The target was ClpS, the adapter protein that delivers substrates to the ATP-dependent Clp protease. The site was a mostly helical surface with a hydrophobic middle and polar edges, and the binder was an antibody Fv.

Target sequence: MVMVVNTSSPSPGGAAVIEKQSERVRKRSPRYKVLLHNDPVNTMEYVVTTLQQVVPQLSEQDAMAVMLEAHNTGVGLVIVCDLEPAEFYCETLKAKGLTSTLEPES

Starting design: VH: EVQLVQSGAEVKKPGSSVKVSCKASGGSFRLSIISWVRQAPGQGLEWMGGIIPILDTANYAQKFQGRVTITADESTSTAYMELSSLRSEDTAVYYCARPVGEPYFLEIWGQGTLVTVSS VL: NFMLTQPHSVSESPGKTVTISCTRSSGSSLRGNVYWYQQRPGSAPTTVIYRATERPSGVPDRFSGSIDSSSNSASLTISGLKTEDEADYYCQSFDSSGTIYVFGGGTKLTVL

Here is the predicted structure of the unmutated complex.
Amino acid sequence: MVMVVNTSSPSPGGAAVIEKQSERVRKRSPRYKVLLHNDPVNTMEYVVTTLQQVVPQLSEQDAMAVMLEAHNTGVGLVIVCDLEPAEFYCETLKAKGLTSTLEPES
Amino acid sequence: EVQLVQSGAEVKKPGSSVKVSCKASGGSFRLSIISWVRQAPGQGLEWMGGIIPILDTANYAQKFQGRVTITADESTSTAYMELSSLRSEDTAVYYCARPVGEPYFLEIWGQGTLVTVSS
Amino acid sequence: NFMLTQPHSVSESPGKTVTISCTRSSGSSLRGNVYWYQQRPGSAPTTVIYRATERPSGVPDRFSGSIDSSSNSASLTISGLKTEDEADYYCQSFDSSGTIYVFGGGTKLTVL
């Protein structure tokens, strides 16, 4: 589906306009928090392992801290990123049996 | 099956130190939370401190701050508790314990290590 | 730091029901962060209740837990008492950061 977002074939003049539009959108793209909610069913090891599988930039130490934050406060912050990757992380975490939501950074 | 096996009983003189080991098997040692809990004869359970090996973070009850050191060796899956400046009131059974699925729930307990402090 | 207060002892006849309280001193509410353990003489503690109300696998349903927010206390209730329930019972909680654990003083249950 990357092609759906950026599937326009280049054309004279159109490519330059698309480039400038993409640059402006990228500079102003909203950021989203990917949140993990407390999980009374899954084990701490499963949660930590799954966080790393879905969000590979999380270290094992980061994933442990997110899991404990979710347990202690009800919600832990997994990552802040652009909407498209945030939606992917959230949906994939849910597909693996975890409870996840998105919210705008601000 | 997660198990914790502790080192054997010790007899110590006042003023010395003791170091008790707790070897883990089964489950992930790095992702565990290892607590140390003691019980003096006829008394209740008393949390001394704990360590989260992956975070390399040890925390201690205020009563033991400055006398207890808790460490973990990931290569041997072993946690250690060292108590210094021993007194007769430190005579107790020392347990290690850890969660399996629920953080902070001491689900698996070691067999206990009796430390006797006497002159 | 906070303290967890339990009665020193309770007793009741076989087949009856007892309730053991665990009250948190000043500070934050328990918020369901209460765990219960059973200890028989000469043995390490074993698990009874987690998250204030949940039973681990293998714990009989006659053991139950509850929270009373108005008194900042938790309770362990054992119905249909059996002589094998005679043991010491401890509650445990932790501070808001999960850094410090606290045990209650323990309750000796005698089944007469």
């Amino acid at each position: 589906m990357v092609m759906v977002v950026n599937t326009s074939s280049p054309s004279p003049g159109g490519a330059a306009v698309i480039e400038k539009q993409s640059e402006r959108v990228r500079k102003r793209s909203p950021r989203y928090k990917v949140l993990l909610h407390n999980d009374p069913v899954n084990t701490m090891e499963y949660v930590v392992t799954t966080l790393q599988q879905v969000v590979p930039q999380l270290s094992e130490q980061d994933a442990m801290a997110v899991m404990l934050e979710a347990h202690n406060t009800g919600v832990g912050l997994v990552i802040v990123c652009d909407l498209e990757p945030a939606e992917f992380y959230c949906e994939t975490l849910k597909a693996k049996g975890l409870t996840s939501t998105l919210e705008p950074e601000s | 099956e997660v198990q914790l096996v502790q080192s054997g009983a010790e007899v110590k003189k006042p003023g010395s130190s003791v170091k008790v080991s707790c070897k883990a098997s089964g489950g992930s040692f790095r992702l565990s939370i290892i607590s140390w809990v003691r019980q003096a004869p006829g008394q209740g359970l008393e949390w001394m401190g704990g360590i989260i090996p992956i975070l390399d973070t040890a925390n201690y009850a205020q009563k033991f701050q400055g006398r207890v050191t808790i460490t973990a060796d990931e290569s041997t899956s072993t946690a250690y508790m060292e108590l210094s400046s021993l007194r007769s009131e430190d005579t107790a059974v020392y347990y290690c314990a850890r969660p399996v699925g629920e953080p902070y729930f001491l689900e698996i307990w070691g067999q206990g290590t009796l430390v006797t402090v006497s002159s | 730091n906070f303290m967890l207060t339990q009665p020193h002892s309770v007793s009741e006849s076989p087949g009856k029901t007892v309730t053991i309280s665990c009250t948190r001193s000043s500070g934050s509410s328990l918020r369901g962060n209460v765990y219960w353990y059973q200890q028989r003489p000469g043995s390490a503690p074993t698990t009874v209740i987690y998250r204030a109300t949940e039973r681990p696998s293998g714990v009989p349903d006659r053991f139950s837990g509850s929270i009373d927010s108005s008194s900042n206390s938790a309770s362990l209730t054992i119905s249909g008492l059996k002589t094998e329930d005679e043991a010491d019972y401890y509650c445990q909680s932790f501070d808001s950061s999960g850094t410090i654990y606290v045990f209650g003083g323990g309750t000796k249950l005698t089944v007469l």

Residues are numbered sequentially along each chain, not by an antibody scheme. All structures and effects on binding described here came from a structure prediction model, with nothing measured in a laboratory.

In the starting model, the heavy-chain loops covered target M44, V48, M64, M67 and L68, and heavy-chain R30 formed a salt bridge with target E60. The light chain reached target N38, P40, H71 and N72.

Round 1 tried heavy-chain S28R in CDR-H1, where the serine grazed target E45. It scored below the starting design and could not be placed reliably. Arginine might seem a natural partner for glutamate, but the nearby acid was apparently not enough to favor it.

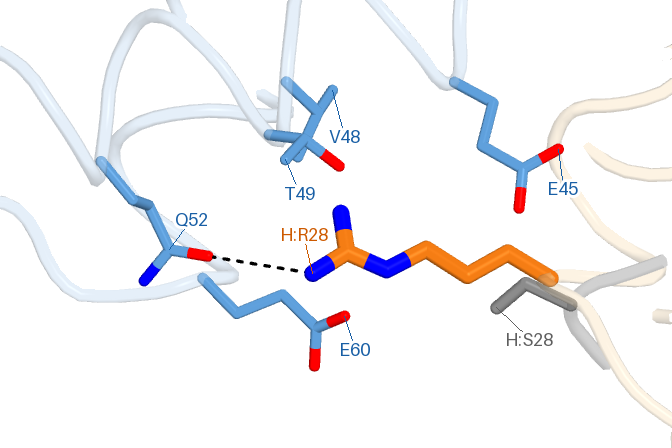
Heavy-chain S28R, with the old side chain in gray, the new one in orange, and target E45, V48, T49, Q52 and E60 in blue. Each close-up shows one of several predicted models, with close polar atoms joined by dashes; the text follows the consensus of the predictions, so the two can differ.

Round 2 made heavy-chain I54Y in CDR-H2, replacing an isoleucine that rested against target E60, Q61 and M64. This was predicted to diminish binding sharply. No trustworthy complex emerged, plausibly because an aromatic ring needed more room than the helix surface allowed.

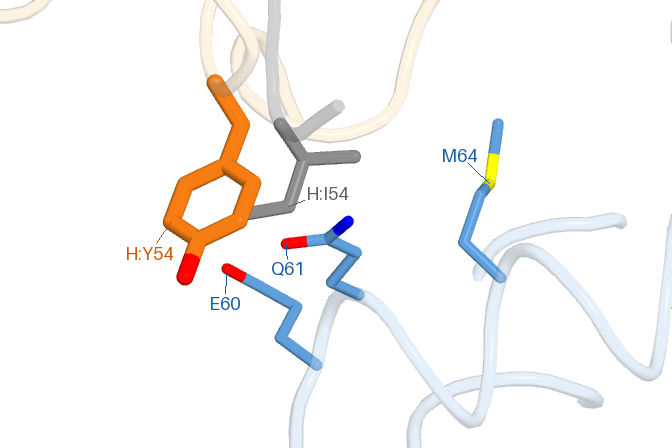
Heavy-chain I54Y beside target E60, Q61 and M64.

In round 3, heavy-chain G27Y replaced a CDR-H1 glycine with no consistent target contact. The variant scored below the running best, and its placement was uncertain. Contacts did not explain this, though the loop may have needed glycine's backbone freedom.

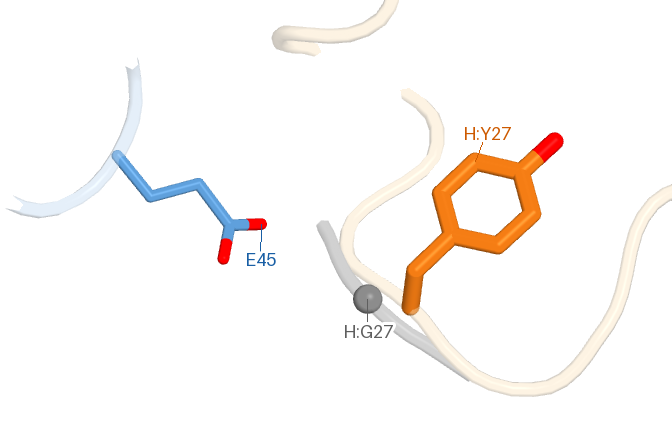
Heavy-chain G27Y with target E45.

Round 4 combined heavy-chain I33T + P53I. The CDR-H1 isoleucine lay against target M64, while the CDR-H2 proline had no regular partner. The pair scored far below the running best, with no dependable binding mode. A smaller, polar threonine may have covered the methionine poorly, but its effect was not isolated.

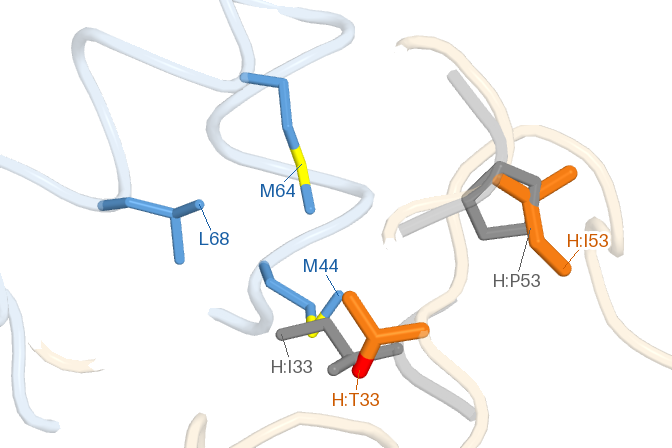
Heavy-chain I33T + P53I laid onto the earlier design's pose, with target M44, M64 and L68.

Round 5 tested light-chain E54N, at a CDR-L2 position without lasting target contact. Predicted binding was essentially unchanged, and the replacement was not kept. Asparagine also stayed off the target, so the charge here probably mattered little.

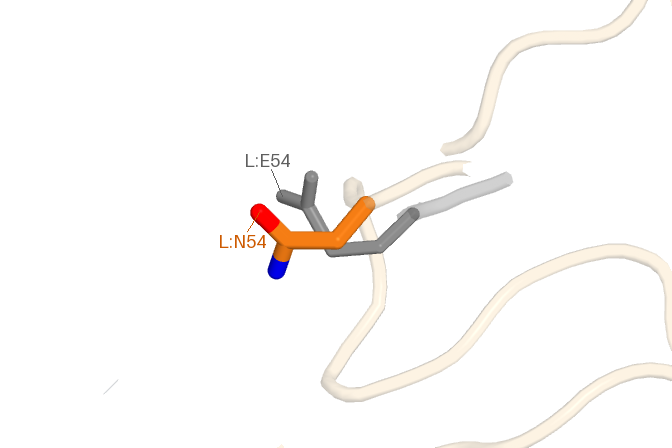
Light-chain E54N, with no target residue close enough to draw.

Round 6 introduced heavy-chain P103Y in CDR-H3, where proline nestled among target M44, M67, L68 and H71. The replacement was predicted to diminish binding and left the complex poorly defined. Proline is compact and restrains the backbone, and tyrosine likely gave up both advantages.

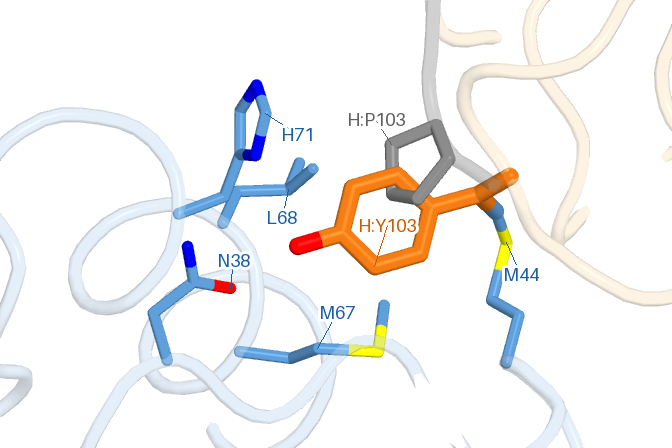
Heavy-chain P103Y among target N38, M44, M67, L68 and H71.

Round 7 paired heavy-chain S28N + L55R. The serine brushed target E45, and the CDR-H2 leucine leaned on target Q61. The result was about level with the running best, so the starting design stayed. Asparagine lightly touched target E45 and E60, and arginine skimmed target Q61 and L68. Both replacements may have been neutral, or their effects may have cancelled.

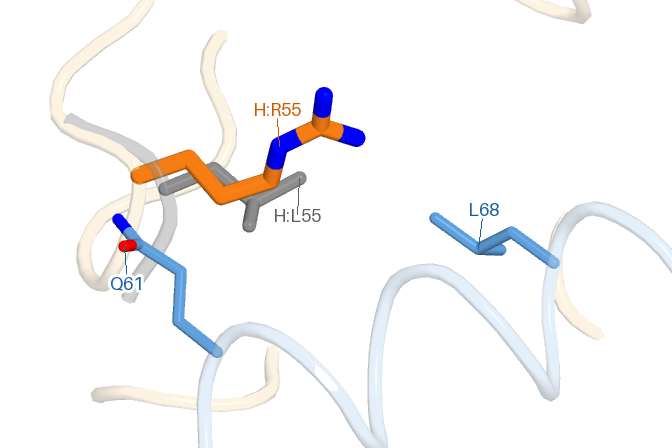
Heavy-chain L55R with target Q61 and L68.

Round 8 brought heavy-chain S28W + L31W into CDR-H1. The serine only just reached target E45, whereas the leucine sat against target E45, V48 and E60. Binding was predicted to diminish greatly, and the model found no convincing arrangement. Two tryptophans probably crowded this stretch, though neither could be blamed individually.

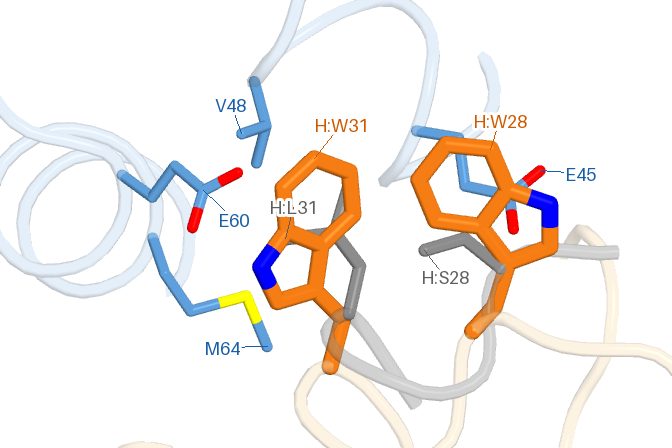
Heavy-chain S28W + L31W with target E45, V48, E60 and M64.

Round 9 tried heavy-chain S28N + I54V, changing the serine near target E45 and the isoleucine on target E60, Q61 and M64. It scored above the starting design and became the running best. Valine kept those partners and added a backbone hydrogen bond to target Q61, while asparagine grazed target E60. A smaller branched side chain may have let the loop settle closer, consistent with tyrosine's poor showing, but valine was never tested alone.

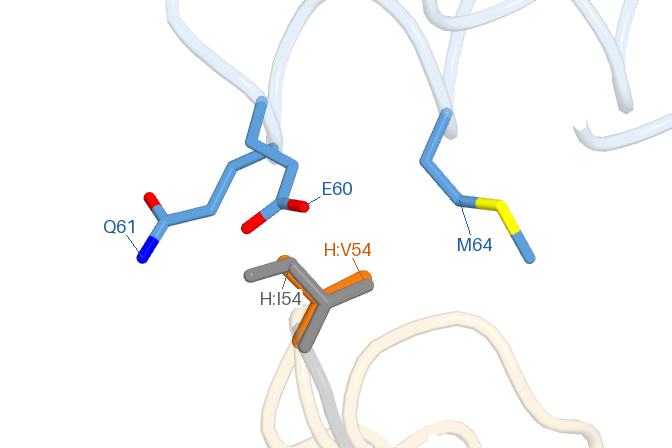
Heavy-chain I54V beside target E60, Q61 and M64.

In round 10, light-chain G98F replaced a CDR-L3 glycine that brushed target N72. It scored far below the running best. The ring found no stable contact, and the heavy chain suffered: its I33 left target M64, its P103 left target M67, and its E102 lost a hydrogen bond to target H71. In this background, the added bulk seemed to disturb the fit.

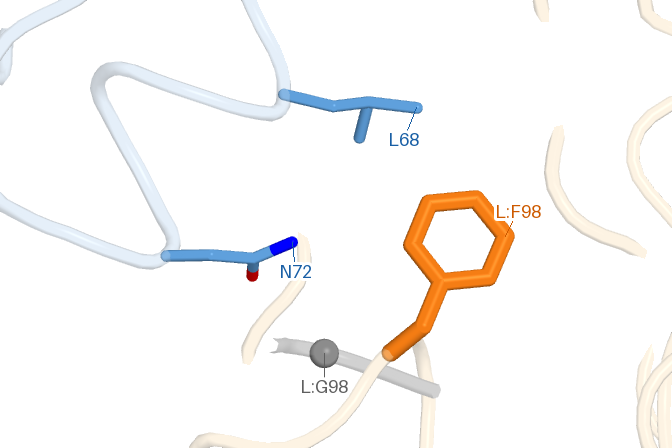
Light-chain G98F with target L68 and N72.

Round 11 combined heavy-chain P53I + V100I. The proline had no persistent target contact, and the CDR-H3 valine just reached target M44. The pair was predicted to boost binding and was carried forward. Heavy-chain I100 made a backbone-to-backbone hydrogen bond with target M44, while heavy-chain I53 stayed off the target. Heavy-chain N28 settled against target E45, and heavy-chain L55 lost contact with target M64. Since the new bond used backbone atoms, a subtle loop adjustment seemed likely, with either replacement possibly responsible.

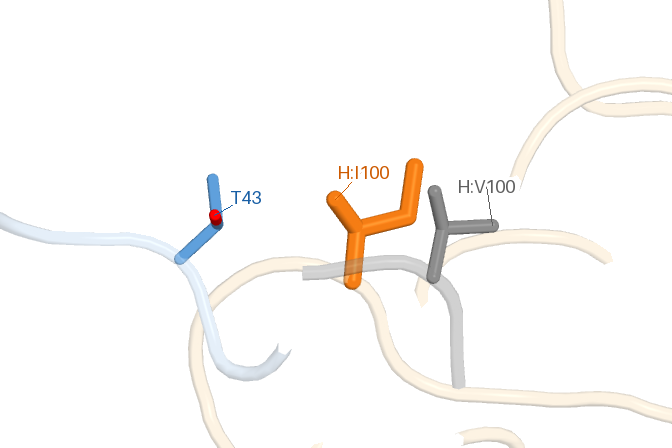
Heavy-chain V100I with target T43.

Round 12 applied light-chain G98F to the updated design, where the glycine still grazed target N72. The variant scored above the running best and took its place. Phenylalanine now lay against target H71 and N72, heavy-chain L55 regained target M64, and heavy-chain G101 formed a backbone hydrogen bond with target M44. In exchange, heavy-chain E102 lost its contacts with target H71, and heavy-chain N28 loosened from target E45. Only heavy-chain P53I + V100I distinguished this design from that of round 10, so that pair presumably seated the antibody in a way that gave the ring a surface to rest on.

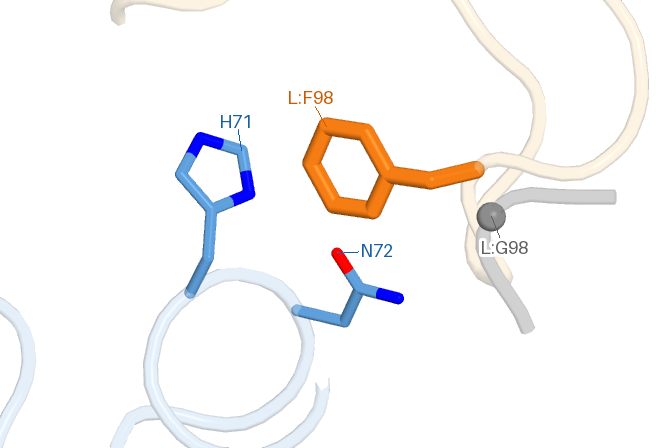
Light-chain G98F with target H71 and N72.

Round 13 made light-chain S97Q + F98S in CDR-L3. The serine lightly touched target N72, and the phenylalanine covered target H71 and N72. This was predicted to diminish binding. Neither new residue held a contact, and heavy-chain Y104 came away from target L68. Losing the ring was the likeliest cause, given round 12, although glutamine may have contributed.

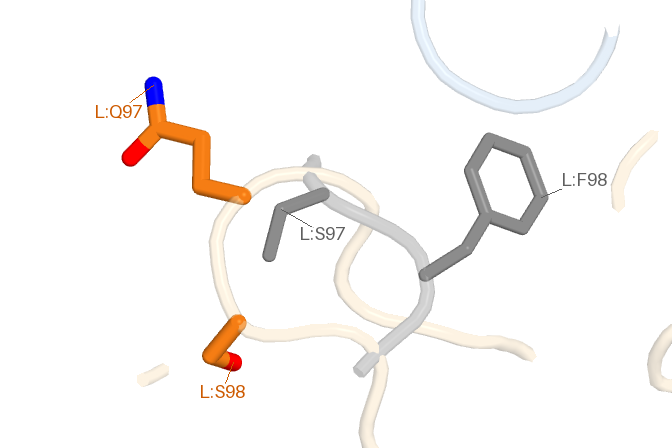
Light-chain S97Q + F98S, with the old binder laid onto the new pose and no target residue close enough to draw.

Round 14 joined heavy-chain P103G + light-chain R51K. The proline contacted target M44, M67, L68 and H71, and the CDR-L2 arginine skimmed target P40. The design scored far below the running best. The antibody shifted, bringing the glycine near target V41, N42 and T43 and heavy-chain Y104 onto the latter two, while lysine found no partner. Heavy-chain I33 and L55 left target M64, and the backbone bond to target M44 disappeared. A more flexible CDR-H3 may have lost its register, though lysine's share was unknown.

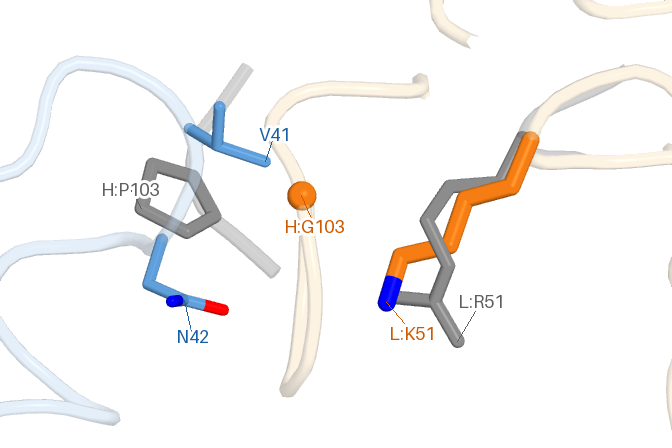
Heavy-chain P103G + light-chain R51K, with the old binder laid onto the new pose near target V41 and N42.

Round 15 tested light-chain R51M alone, again changing the arginine at the edge of target P40. It scored below the running best. Methionine made no lasting contact, although heavy-chain E102 recovered its hydrogen bond to target H71. Arginine's reach or polar tip may have helped, as neither methionine nor lysine kept the contact.

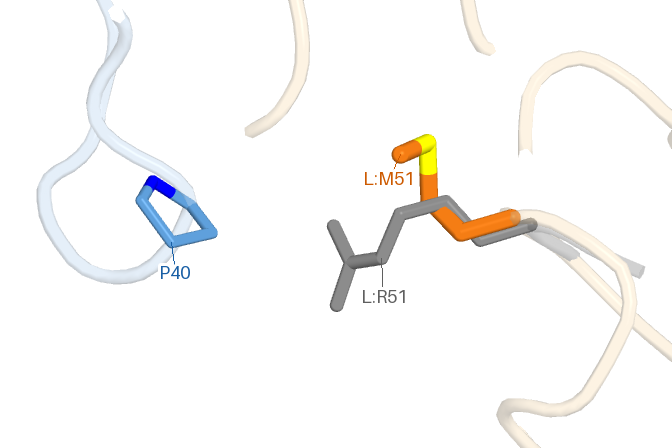
Light-chain R51M with target P40.

Round 16 put heavy-chain I52Y + V54R into CDR-H2. The isoleucine rested on target M64 and L68, and the valine on target E60, Q61 and M64. The pair was predicted to diminish binding severely and gave no reliable placement. As in round 2, larger side chains probably did not fit against this helix.

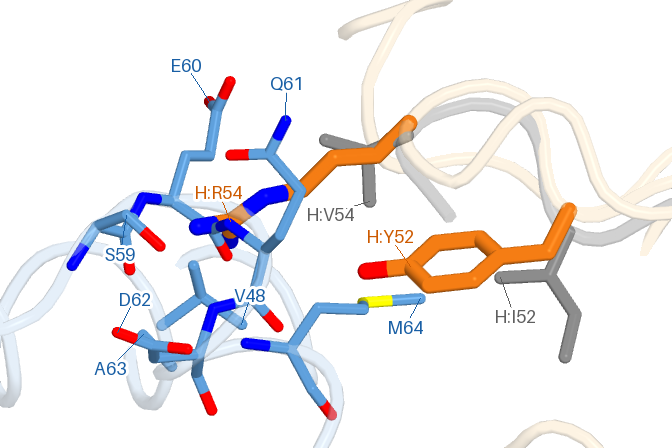
Heavy-chain I52Y + V54R laid onto the earlier design's pose, with target residues including E60, Q61 and M64.

Round 17 tried heavy-chain R30L + L31Y in CDR-H1. The arginine formed the salt bridge with target E60, and the leucine contacted target E45, V48 and E60. This scored far below the running best, with the binding mode unresolved. Leucine cannot make a salt bridge and tyrosine may have been too bulky, so either could have been responsible.

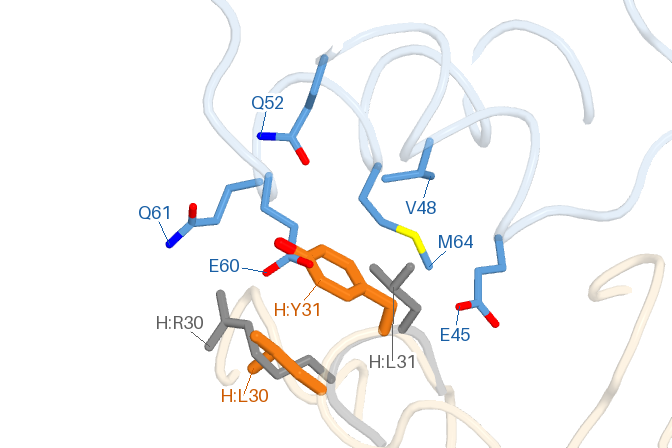
Heavy-chain R30L + L31Y laid onto the earlier design's pose, with target residues including E45, V48 and E60.

Round 18 made heavy-chain N28D, where the asparagine brushed target E45. Binding was predicted to diminish. Aspartate put a negative charge close to target E45 and E60, and because its shape nearly matches asparagine's, repulsion was the likely reason.

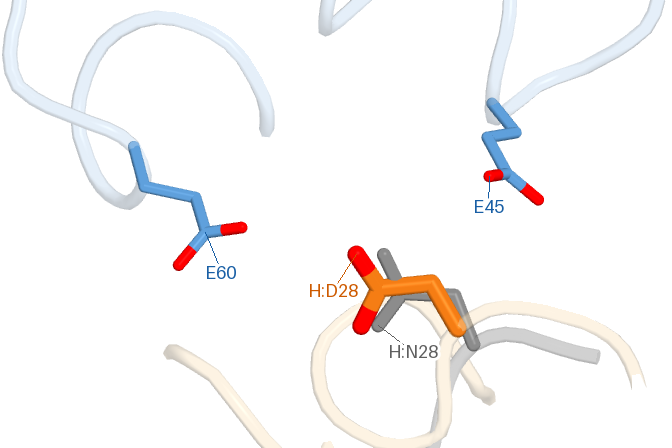
Heavy-chain N28D with target E45 and E60.

The overall best was the round 12 design, carrying heavy-chain S28N + P53I + I54V + V100I and light-chain G98F. It scored far above the start, and its interface was modelled with confidence.

Final design: VH: EVQLVQSGAEVKKPGSSVKVSCKASGGNFRLSIISWVRQAPGQGLEWMGGIIIVLDTANYAQKFQGRVTITADESTSTAYMELSSLRSEDTAVYYCARPIGEPYFLEIWGQGTLVTVSS VL: NFMLTQPHSVSESPGKTVTISCTRSSGSSLRGNVYWYQQRPGSAPTTVIYRATERPSGVPDRFSGSIDSSSNSASLTISGLKTEDEADYYCQSFDSSFTIYVFGGGTKLTVL

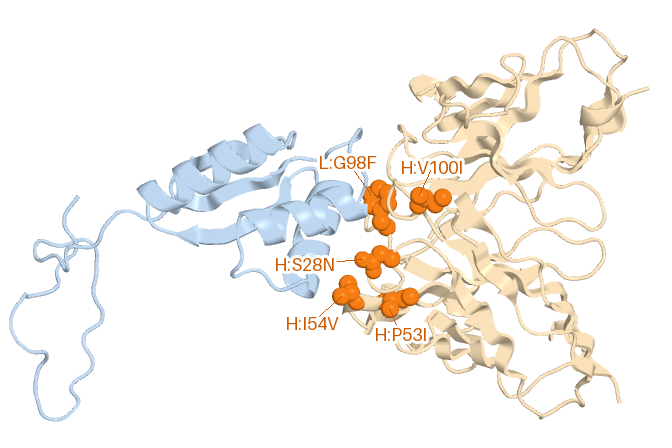
The whole final complex, with the target in pale blue, the binder in pale orange, and side chains that differ from the start as orange spheres.

For this target, the predictions favored compact hydrophobic side chains against the helices: heavy-chain L31 at target V48, and heavy-chain I33, I52, V54 and L55 around target M64. In CDR-H3, they favored heavy-chain P103 among target M44, M67, L68 and H71, with heavy-chain P99 against target M44 and heavy-chain G101 bonded to its backbone. The best model also retained heavy-chain R30 opposite target E60 and light-chain R51 near target P40.

Aromatic rings were favored around target H71 and N72, supplied by heavy-chain Y104 and light-chain F98. The latter helped only once heavy-chain P53I + V100I was present, so a rejected replacement can deserve another try after the loops change. The predictions argued against tyrosine at heavy-chain 27, 54 or 103, and against either arginine or aspartate at heavy-chain 28, where small neutral polar residues were tolerated. On the weaker evidence of paired replacements, they also disfavored aromatic bulk at heavy-chain 31 and 52, threonine at heavy-chain 33 and glycine at heavy-chain 103.